Substitutions in a nanobody against a LuxR family regulator

The target was a LuxR family two-component transcriptional regulator from Actinomycetes, possibly a single domain of it. All structures and effects on binding described here were computed by a prediction model, not measured.

Target sequence: MIVDDHEVVRRGIADVVAAAVGLEVVAEAGTAADAMRRGALLKPNVALIDLQLPDGTGIDVIRDLAQTSPETRTIVLTSFDDDDAVAAAVECGARAYVLKTVRGAEIVDVVRAVAAGRILLDDRTLTRRRQAHPDPTASLTASETKVLDLVAKGMTNRDIAEELGLAEKTVKNHVTSMLAKLGLSRRTQVIAWVASQHTTSWR

Starting nanobody: QVQLQESGGGLVQAGGSLRLSCAASGSISDYAFMTWYRQAPGKQREWVATMLSSGLKYYASSVEGRFTLSRDNAKNTVYLQMNSLKPEDTAVYYCNLFQDEVDYWGQGTQVTVSS

Here is the predicted structure of the unmutated complex.
Amino acid sequence: MIVDDHEVVRRGIADVVAAAVGLEVVAEAGTAADAMRRGALLKPNVALIDLQLPDGTGIDVIRDLAQTSPETRTIVLTSFDDDDAVAAAVECGARAYVLKTVRGAEIVDVVRAVAAGRILLDDRTLTRRRQAHPDPTASLTASETKVLDLVAKGMTNRDIAEELGLAEKTVKNHVTSMLAKLGLSRRTQVIAWVASQHTTSWR
Amino acid sequence: QVQLQESGGGLVQAGGSLRLSCAASGSISDYAFMTWYRQAPGKQREWVATMLSSGLKYYASSVEGRFTLSRDNAKNTVYLQMNSLKPEDTAVYYCNLFQDEVDYWGQGTQVTVSS
């Protein structure tokens, strides 16, 4: 989804994304209200969101999508490199921040990296949580720790539910909470994440 | 299958410079991208910098202006030029390559900055 009130900029980005292999433009919006409505309905994988909108801010759109389409990953578009705007985007969970002046191929690259689960921002919230919790698993509950171990072994939510004597919905809630606490967006990242904690220099 | 080899770590005085290299071998896709992470003793792994396949570069705020990414496509090698090094930069530096939903990791290279 592409959200920008400047039609020429929005159409230009849409054309470049539509021409890229493996990408599809599912929606365009020129206002915050339109973006919120279309985002909730279409649940895009990635949303490119201008901070300056006629009826609000792109931050309002990012916050709304966090409730109505939590799987949508957001990229902030802006005309200026503004530290206050970047800080606000990080606090509401944006994955990247890109200037509108970059080339179309560079926009496509950012979309692909964000779709792959990368965070290309200096995440001050994530840094603060890591400083307050130097052990990456310290904030996990006992149940979440057990779920982490079983997910790392490749078990499904159903298999974990049977193993732990829990409802499958309860296991899903633990997986969701565990991923959020570890700064991961997908369960497929857990195996690689656990492997990165067990390198020779970290063990 | 992809293998990564980091090099260029060592001991340096504060204010000094080092250049890290990450050489990739094997089948590298056109959409692969490379990331530097670091981990200090008793700390969590920290994102340092990412180079996308287009050459677009992103840096953590703690290193921006001091660290510079570059690459040699003929050698499948990404470099991290580290200038104005501080004791806080002391860590094991890891190269990561992401392609086809898989993260590949190097073994790491130690960087030690003495005051």

Residues are numbered sequentially along each chain, not by an antibody scheme. In the starting design, CDR2 supplied much of the interface. Its Thr50, Leu52 and Tyr58, with framework Trp47, covered a hydrophobic patch formed by target Val110, Leu120 and Leu121. Binder Ser53 and Ser54 hydrogen-bonded to target Asp109, while Phe33 of CDR1 and Asn96, Phe98 and Asp103 of CDR3 surrounded target Arg118. Each variant was compared with its parent, the best design at that point.

1. The first variant combined S53N, L56M and Y58N in CDR2. Ser53 had bonded to target Asp109, Leu56 had rested against Glu106, and Tyr58 had covered Val110 and Leu120. Predicted affinity decreased sharply, and the parent was kept. No reliable binding pose emerged, perhaps partly because a small, polar asparagine covers hydrophobic residues poorly.

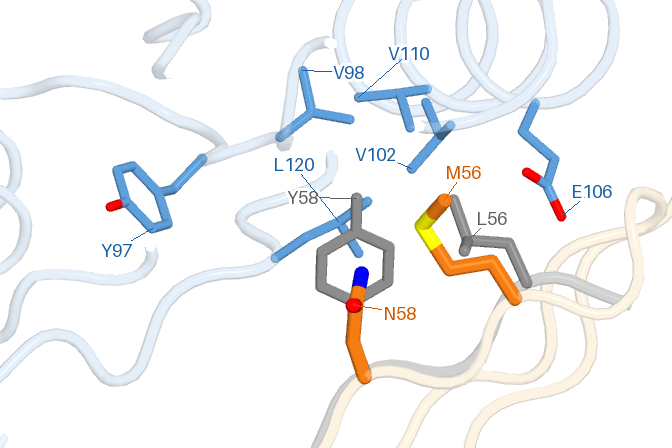
Y58N and L56M overlaid on the parent's pose, with old side chains gray, new ones orange and target residues, including Glu106, Val110 and Leu120, blue. Only one of the repeated predictions is pictured each time, with dashes for its possible hydrogen bonds; only those that persist from model to model count as bonds in the text.

2. F33L, S53G, Y58P and D103E spanned all three loops. Phe33 had touched target Ala113 and Arg118, Ser53 had bonded to Asp109, Tyr58 had lain on the hydrophobic patch, and Asp103 had formed a salt bridge with Arg118. The set was predicted to be highly damaging and was dropped. The nanobody could not be placed with confidence. Proline may have distorted CDR2, but any of the four substitutions could have contributed.

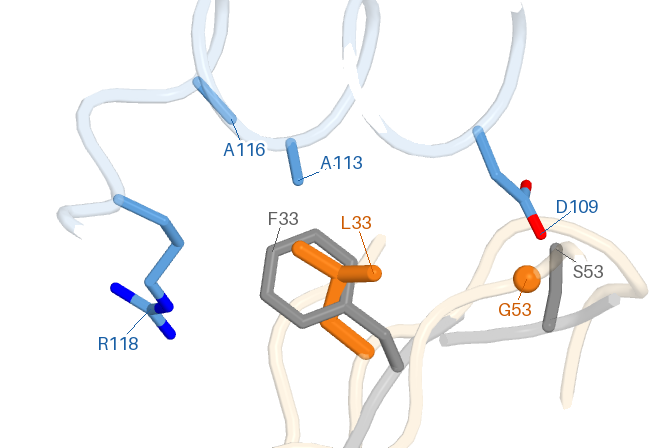
F33L and S53G overlaid on the parent's pose, beside target Asp109, Ala113 and Arg118.

3. G55N changed a CDR2 glycine with no steady target contact, and Y58I replaced the ring over target Val110 and Leu120. The modelled interaction got much weaker, so the parent stayed. The pose was uncertain. Isoleucine is hydrophobic but may lack the reach of a ring, or the loop may have needed glycine's flexibility.

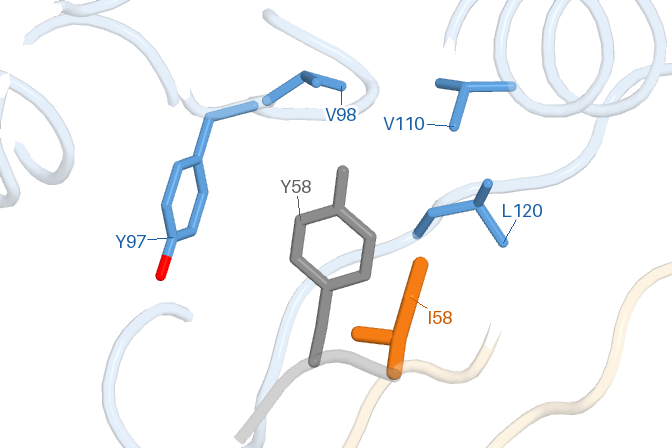
Y58I with target Tyr97, Val98, Val110 and Leu120.

4. Next came F33I, S54A and N96S. Phe33 had contacted target Ala113 and Arg118, Ser54 had bonded to Asp109 through both backbone and side chain, and Asn96 had bonded to Arg118. This variant was expected to be a far weaker binder and was set aside. No dependable pose was found. Removing the hydroxyl at position 54 while disturbing two partners of target Arg118 plausibly weakened both polar sites.

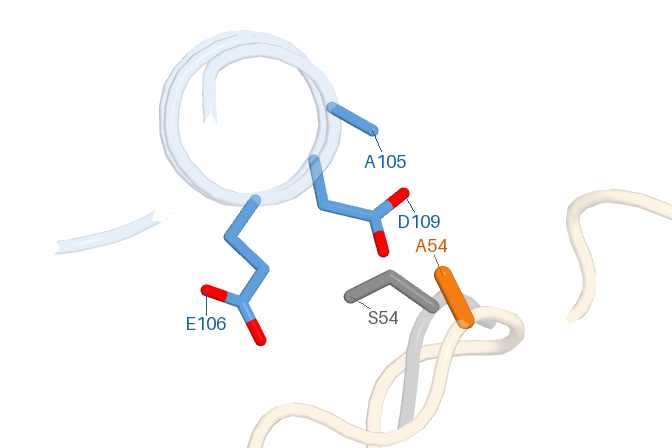
S54A overlaid on the parent's pose, near target Ala105, Glu106 and Asp109.

5. T50L and S53Y enlarged two CDR2 residues: Thr50, which had touched target Leu120, and Ser53, a partner of target Asp109. The pair was predicted to be strongly deleterious and was not kept. The model settled on no clear arrangement, possibly because the larger side chains crowded the interface.

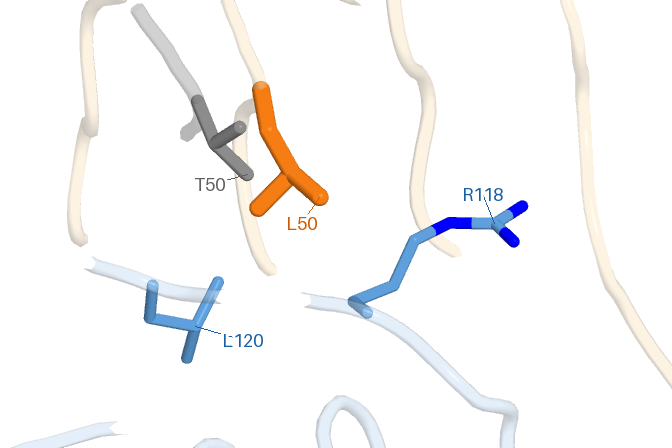
T50L with target Arg118 and Leu120.

6. S54T, L56E, Y58V and F98L were tried together. Ser54 had contacted target Glu106 and Asp109, Leu56 had touched Glu106, Tyr58 had covered Val110 and Leu120, and Phe98 had met Ala116 and Arg118. Predicted affinity fell steeply, leaving the parent in place. Without a trustworthy pose the cause was unclear, though binder Glu56 may have been repelled by target Glu106, and valine offered less surface than tyrosine.

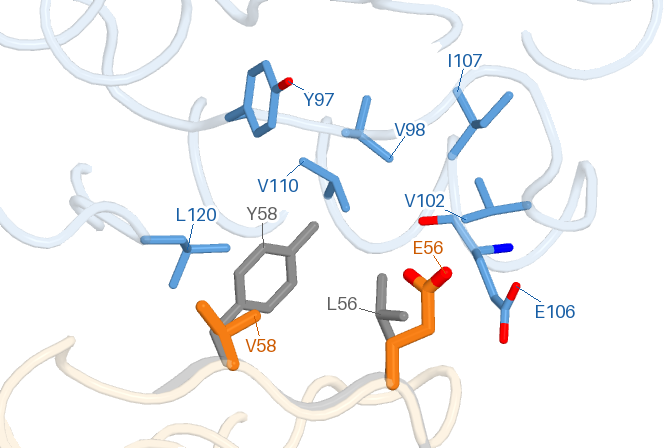
Y58V and L56E overlaid on the parent's pose, near target Glu106, Val110 and Leu120.

7. S54D and L56F altered the two residues lying against target Glu106, of which Ser54 also bonded to Asp109. The modelled interaction became far weaker, and neither was retained. No reliable pose was obtained. An aspartate beside two target carboxylates would probably be repelled, although the bulk of Phe56 could also have mattered.

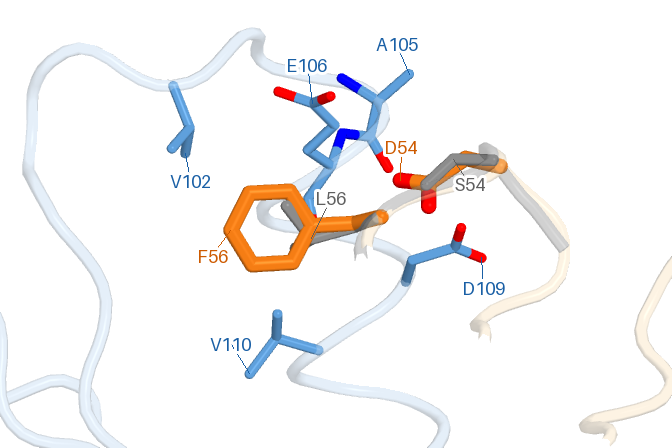
S54D and L56F overlaid on the parent's pose, beside target Val102, Glu106 and Asp109.

8. This variant carried T50S, S53K, S54D and F98A. Thr50 had touched target Leu120, both serines had bonded to Asp109, and Phe98 had lain against Ala116 and Arg118. The combination was predicted to be severely damaging and was discarded. Its placement was uncertain. Aspartate again brought negative charge toward an acidic surface, and shortening residues 50 and 98 probably sacrificed packing.

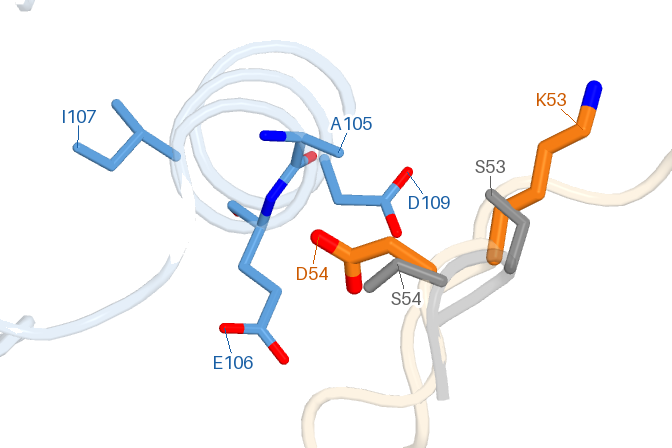
S54D and S53K overlaid on the parent's pose, near target Glu106 and Asp109.

9. S54T added a methyl group to the serine facing target Glu106 and Asp109, and Y58F removed the hydroxyl from the ring on target Val110 and Leu120. Predicted affinity increased, and this variant became the parent. In a shifted pose, Thr54 kept both hydrogen bonds to Asp109 and also touched target Ala105. Phe58 added target Val98 to its contacts, and binder Leu56 reached target Val102. The pair seemed to extend nonpolar packing while preserving the hydroxyl at 54 and the ring at 58, though neither substitution was tested alone.

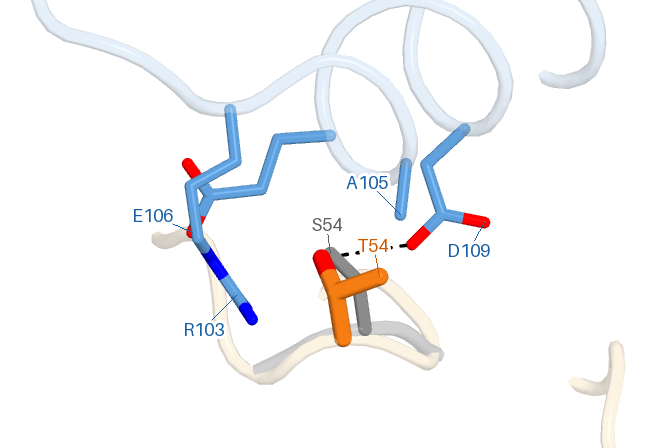
S54T with target Arg103, Ala105, Glu106 and Asp109.

10. Y31E and S53P followed. Tyr31 in CDR1 had leaned on target Arg112, and Ser53 now bonded to target Asp109 through both backbone and side chain. The result was expected to be a much weaker binder, so the parent stood. Glu31 formed a salt bridge with Arg112, but Pro53 merely touched Asp109, and binder Leu56 lost target Val102. Proline has no backbone NH to donate, a loss that probably outweighed the new charge pair.

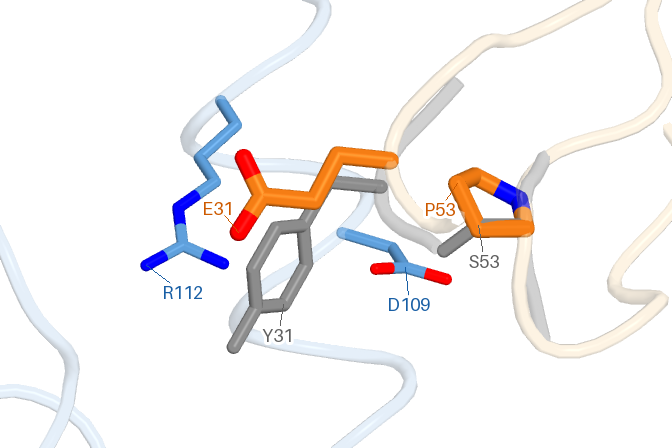
S53P and Y31E with target Asp109 and Arg112.

11. M34T, S53A, F98Y and V102T were introduced together. Binder Met34 and Val102 had made no steady target contact, Ser53 had bonded to target Asp109, and Phe98 had touched target Ala116. The set was predicted to be beneficial, and all four were carried forward. Ala53 kept the backbone bond, Tyr98 stayed on Ala116, and neither threonine engaged the target. The serine hydroxyl at 53 therefore appeared dispensable, but the contacts did not explain the gain.

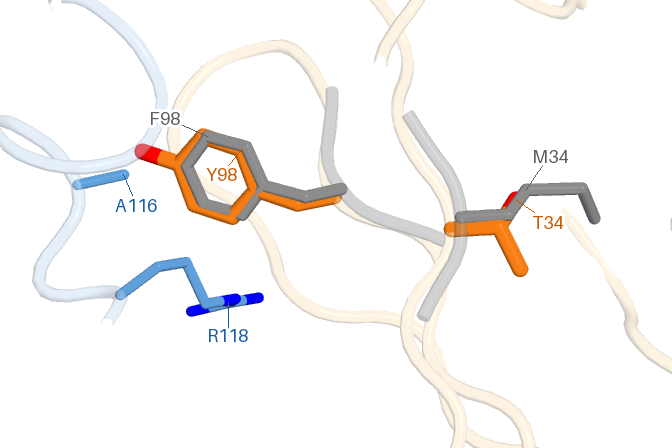
F98Y and M34T with target Ala116 and Arg118.

12. D30S and Y31T in CDR1 were joined by Q99N in CDR3. Of the old residues, only Tyr31 had steadily touched the target, at Arg112. The modelled interaction got stronger, making this the new parent. Thr31 only grazed Arg112, while Ser30 and Asn99 made no lasting contact. No new contact accounted for the improvement, which may have been an indirect effect on the loops.

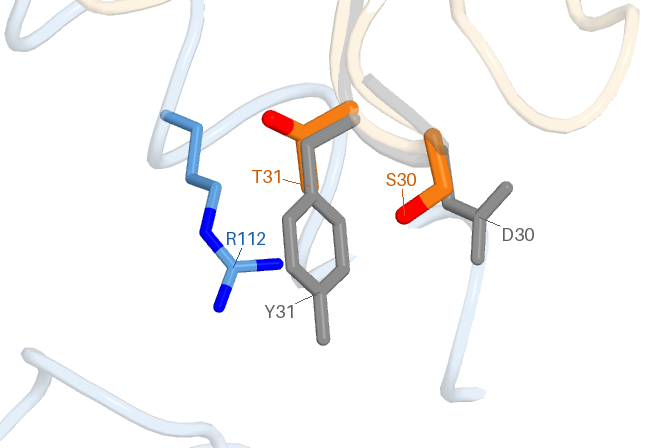
Y31T and D30S with target Arg112.

13. L52R, L56F and F58L changed three nonpolar CDR2 residues. Leu52 had lain against target Asp109 and Val110, Leu56 against Glu106, and Phe58 against Val98, Val110 and Leu120. A large decrease in predicted affinity ruled the variant out. No convincing pose remained. Arginine may have been hard to accommodate beside Val110, and leucine probably covered less of the patch than the ring had.

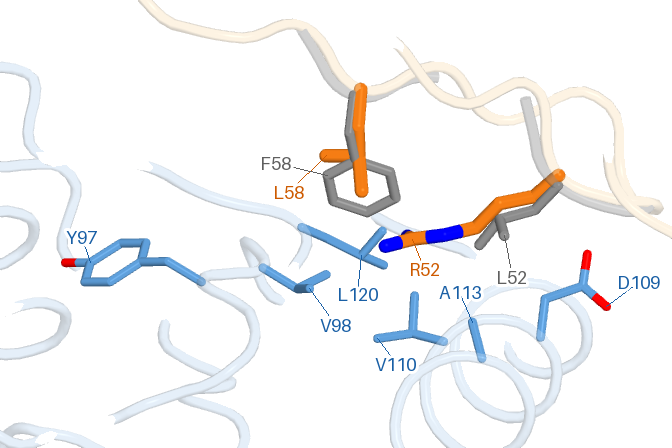
L52R and F58L overlaid on the parent's pose, near target Val98, Asp109, Val110 and Leu120.

14. Another variant combined T50K, A53G, L56H and D103G. Thr50 had touched target Leu120, the Ala53 backbone had bonded to Asp109, Leu56 had met Glu106, and Asp103 had paired with Arg118. Together they were predicted to be highly deleterious, and the parent was retained. The complex could not be modelled confidently. Likely costs included a charge beside the hydrophobic patch and removal of the salt bridge.

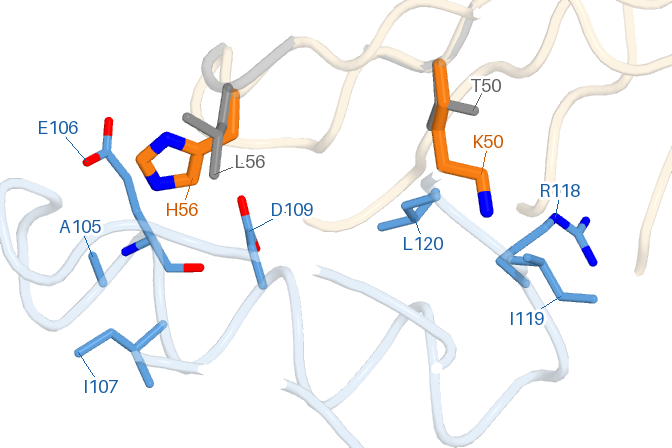
L56H and T50K overlaid on the parent's pose, beside target Glu106, Arg118 and Leu120.

15. T31E, A53P, F58L and E101G were made together. Thr31 had brushed target Arg112, Ala53 had bonded to Asp109, Phe58 had covered Val98, Val110 and Leu120, and Glu101 had lacked a steady partner. The variant was expected to be a weaker binder and was not adopted. Glu31 again paired with Arg112, but Pro53 lost the backbone bond, Leu58 reached only Leu120, and binder Thr54 lost target Glu106. The salt bridge apparently could not offset these losses in CDR2.

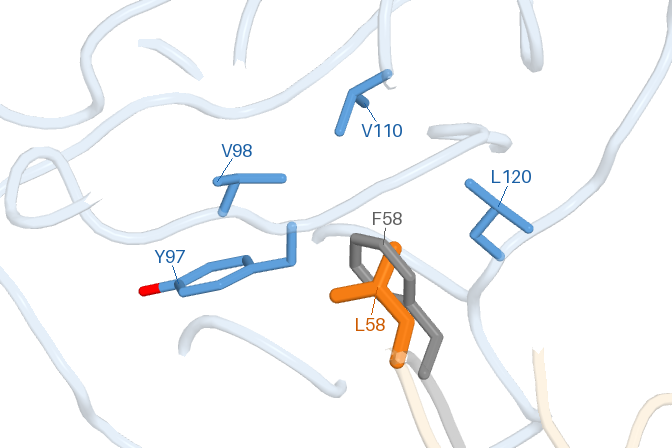
F58L with target Tyr97, Val98, Val110 and Leu120.

The best design overall was variant 12, which was expected to be a far stronger binder than the starting nanobody. It carried D30S, Y31T, M34T, S53A, S54T, Y58F, F98Y, Q99N and V102T.

Final sequence: QVQLQESGGGLVQAGGSLRLSCAASGSISSTAFTTWYRQAPGKQREWVATMLATGLKFYASSVEGRFTLSRDNAKNTVYLQMNSLKPEDTAVYYCNLYNDETDYWGQGTQVTVSS

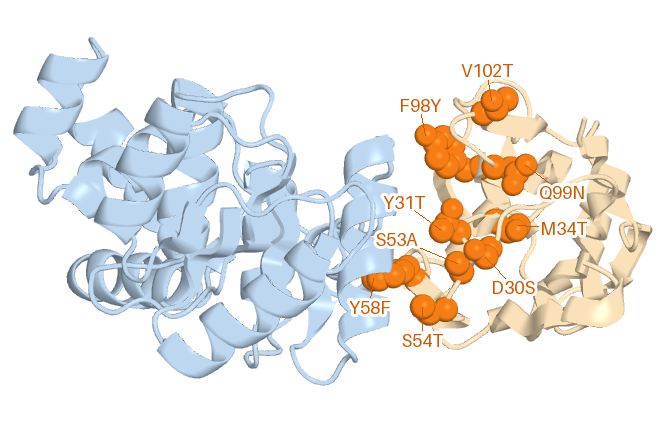
The final complex, with the target pale blue, the binder pale orange and side chains that differ from the start as orange spheres.

For this target, the predictions favored a binder whose CDR2 served two neighboring surfaces. The hydrophobic patch of target Val98, Val110, Leu120 and Leu121 was best covered by binder Trp47, Thr50, Leu52 and an aromatic ring at 58. The acidic surface at target Glu106 and Asp109 suited a small residue with a free backbone NH at binder position 53, a hydroxyl-bearing residue such as threonine at 54, and leucine at 56. Beyond these, binder Phe33, Asn96 and Asp103 held target Arg118 through packing, a hydrogen bond and a salt bridge, and binder Tyr98 covered target Ala116. Framework Ser61 bonded to target Asp122, and framework Glu64 paired with target Arg124.

The predictions disfavored variants with proline at 53, acidic residues at 54 or 56, long or charged replacements at 50 or 52, or no ring at 58. Because substitutions always came in groups, these preferences remain inferences.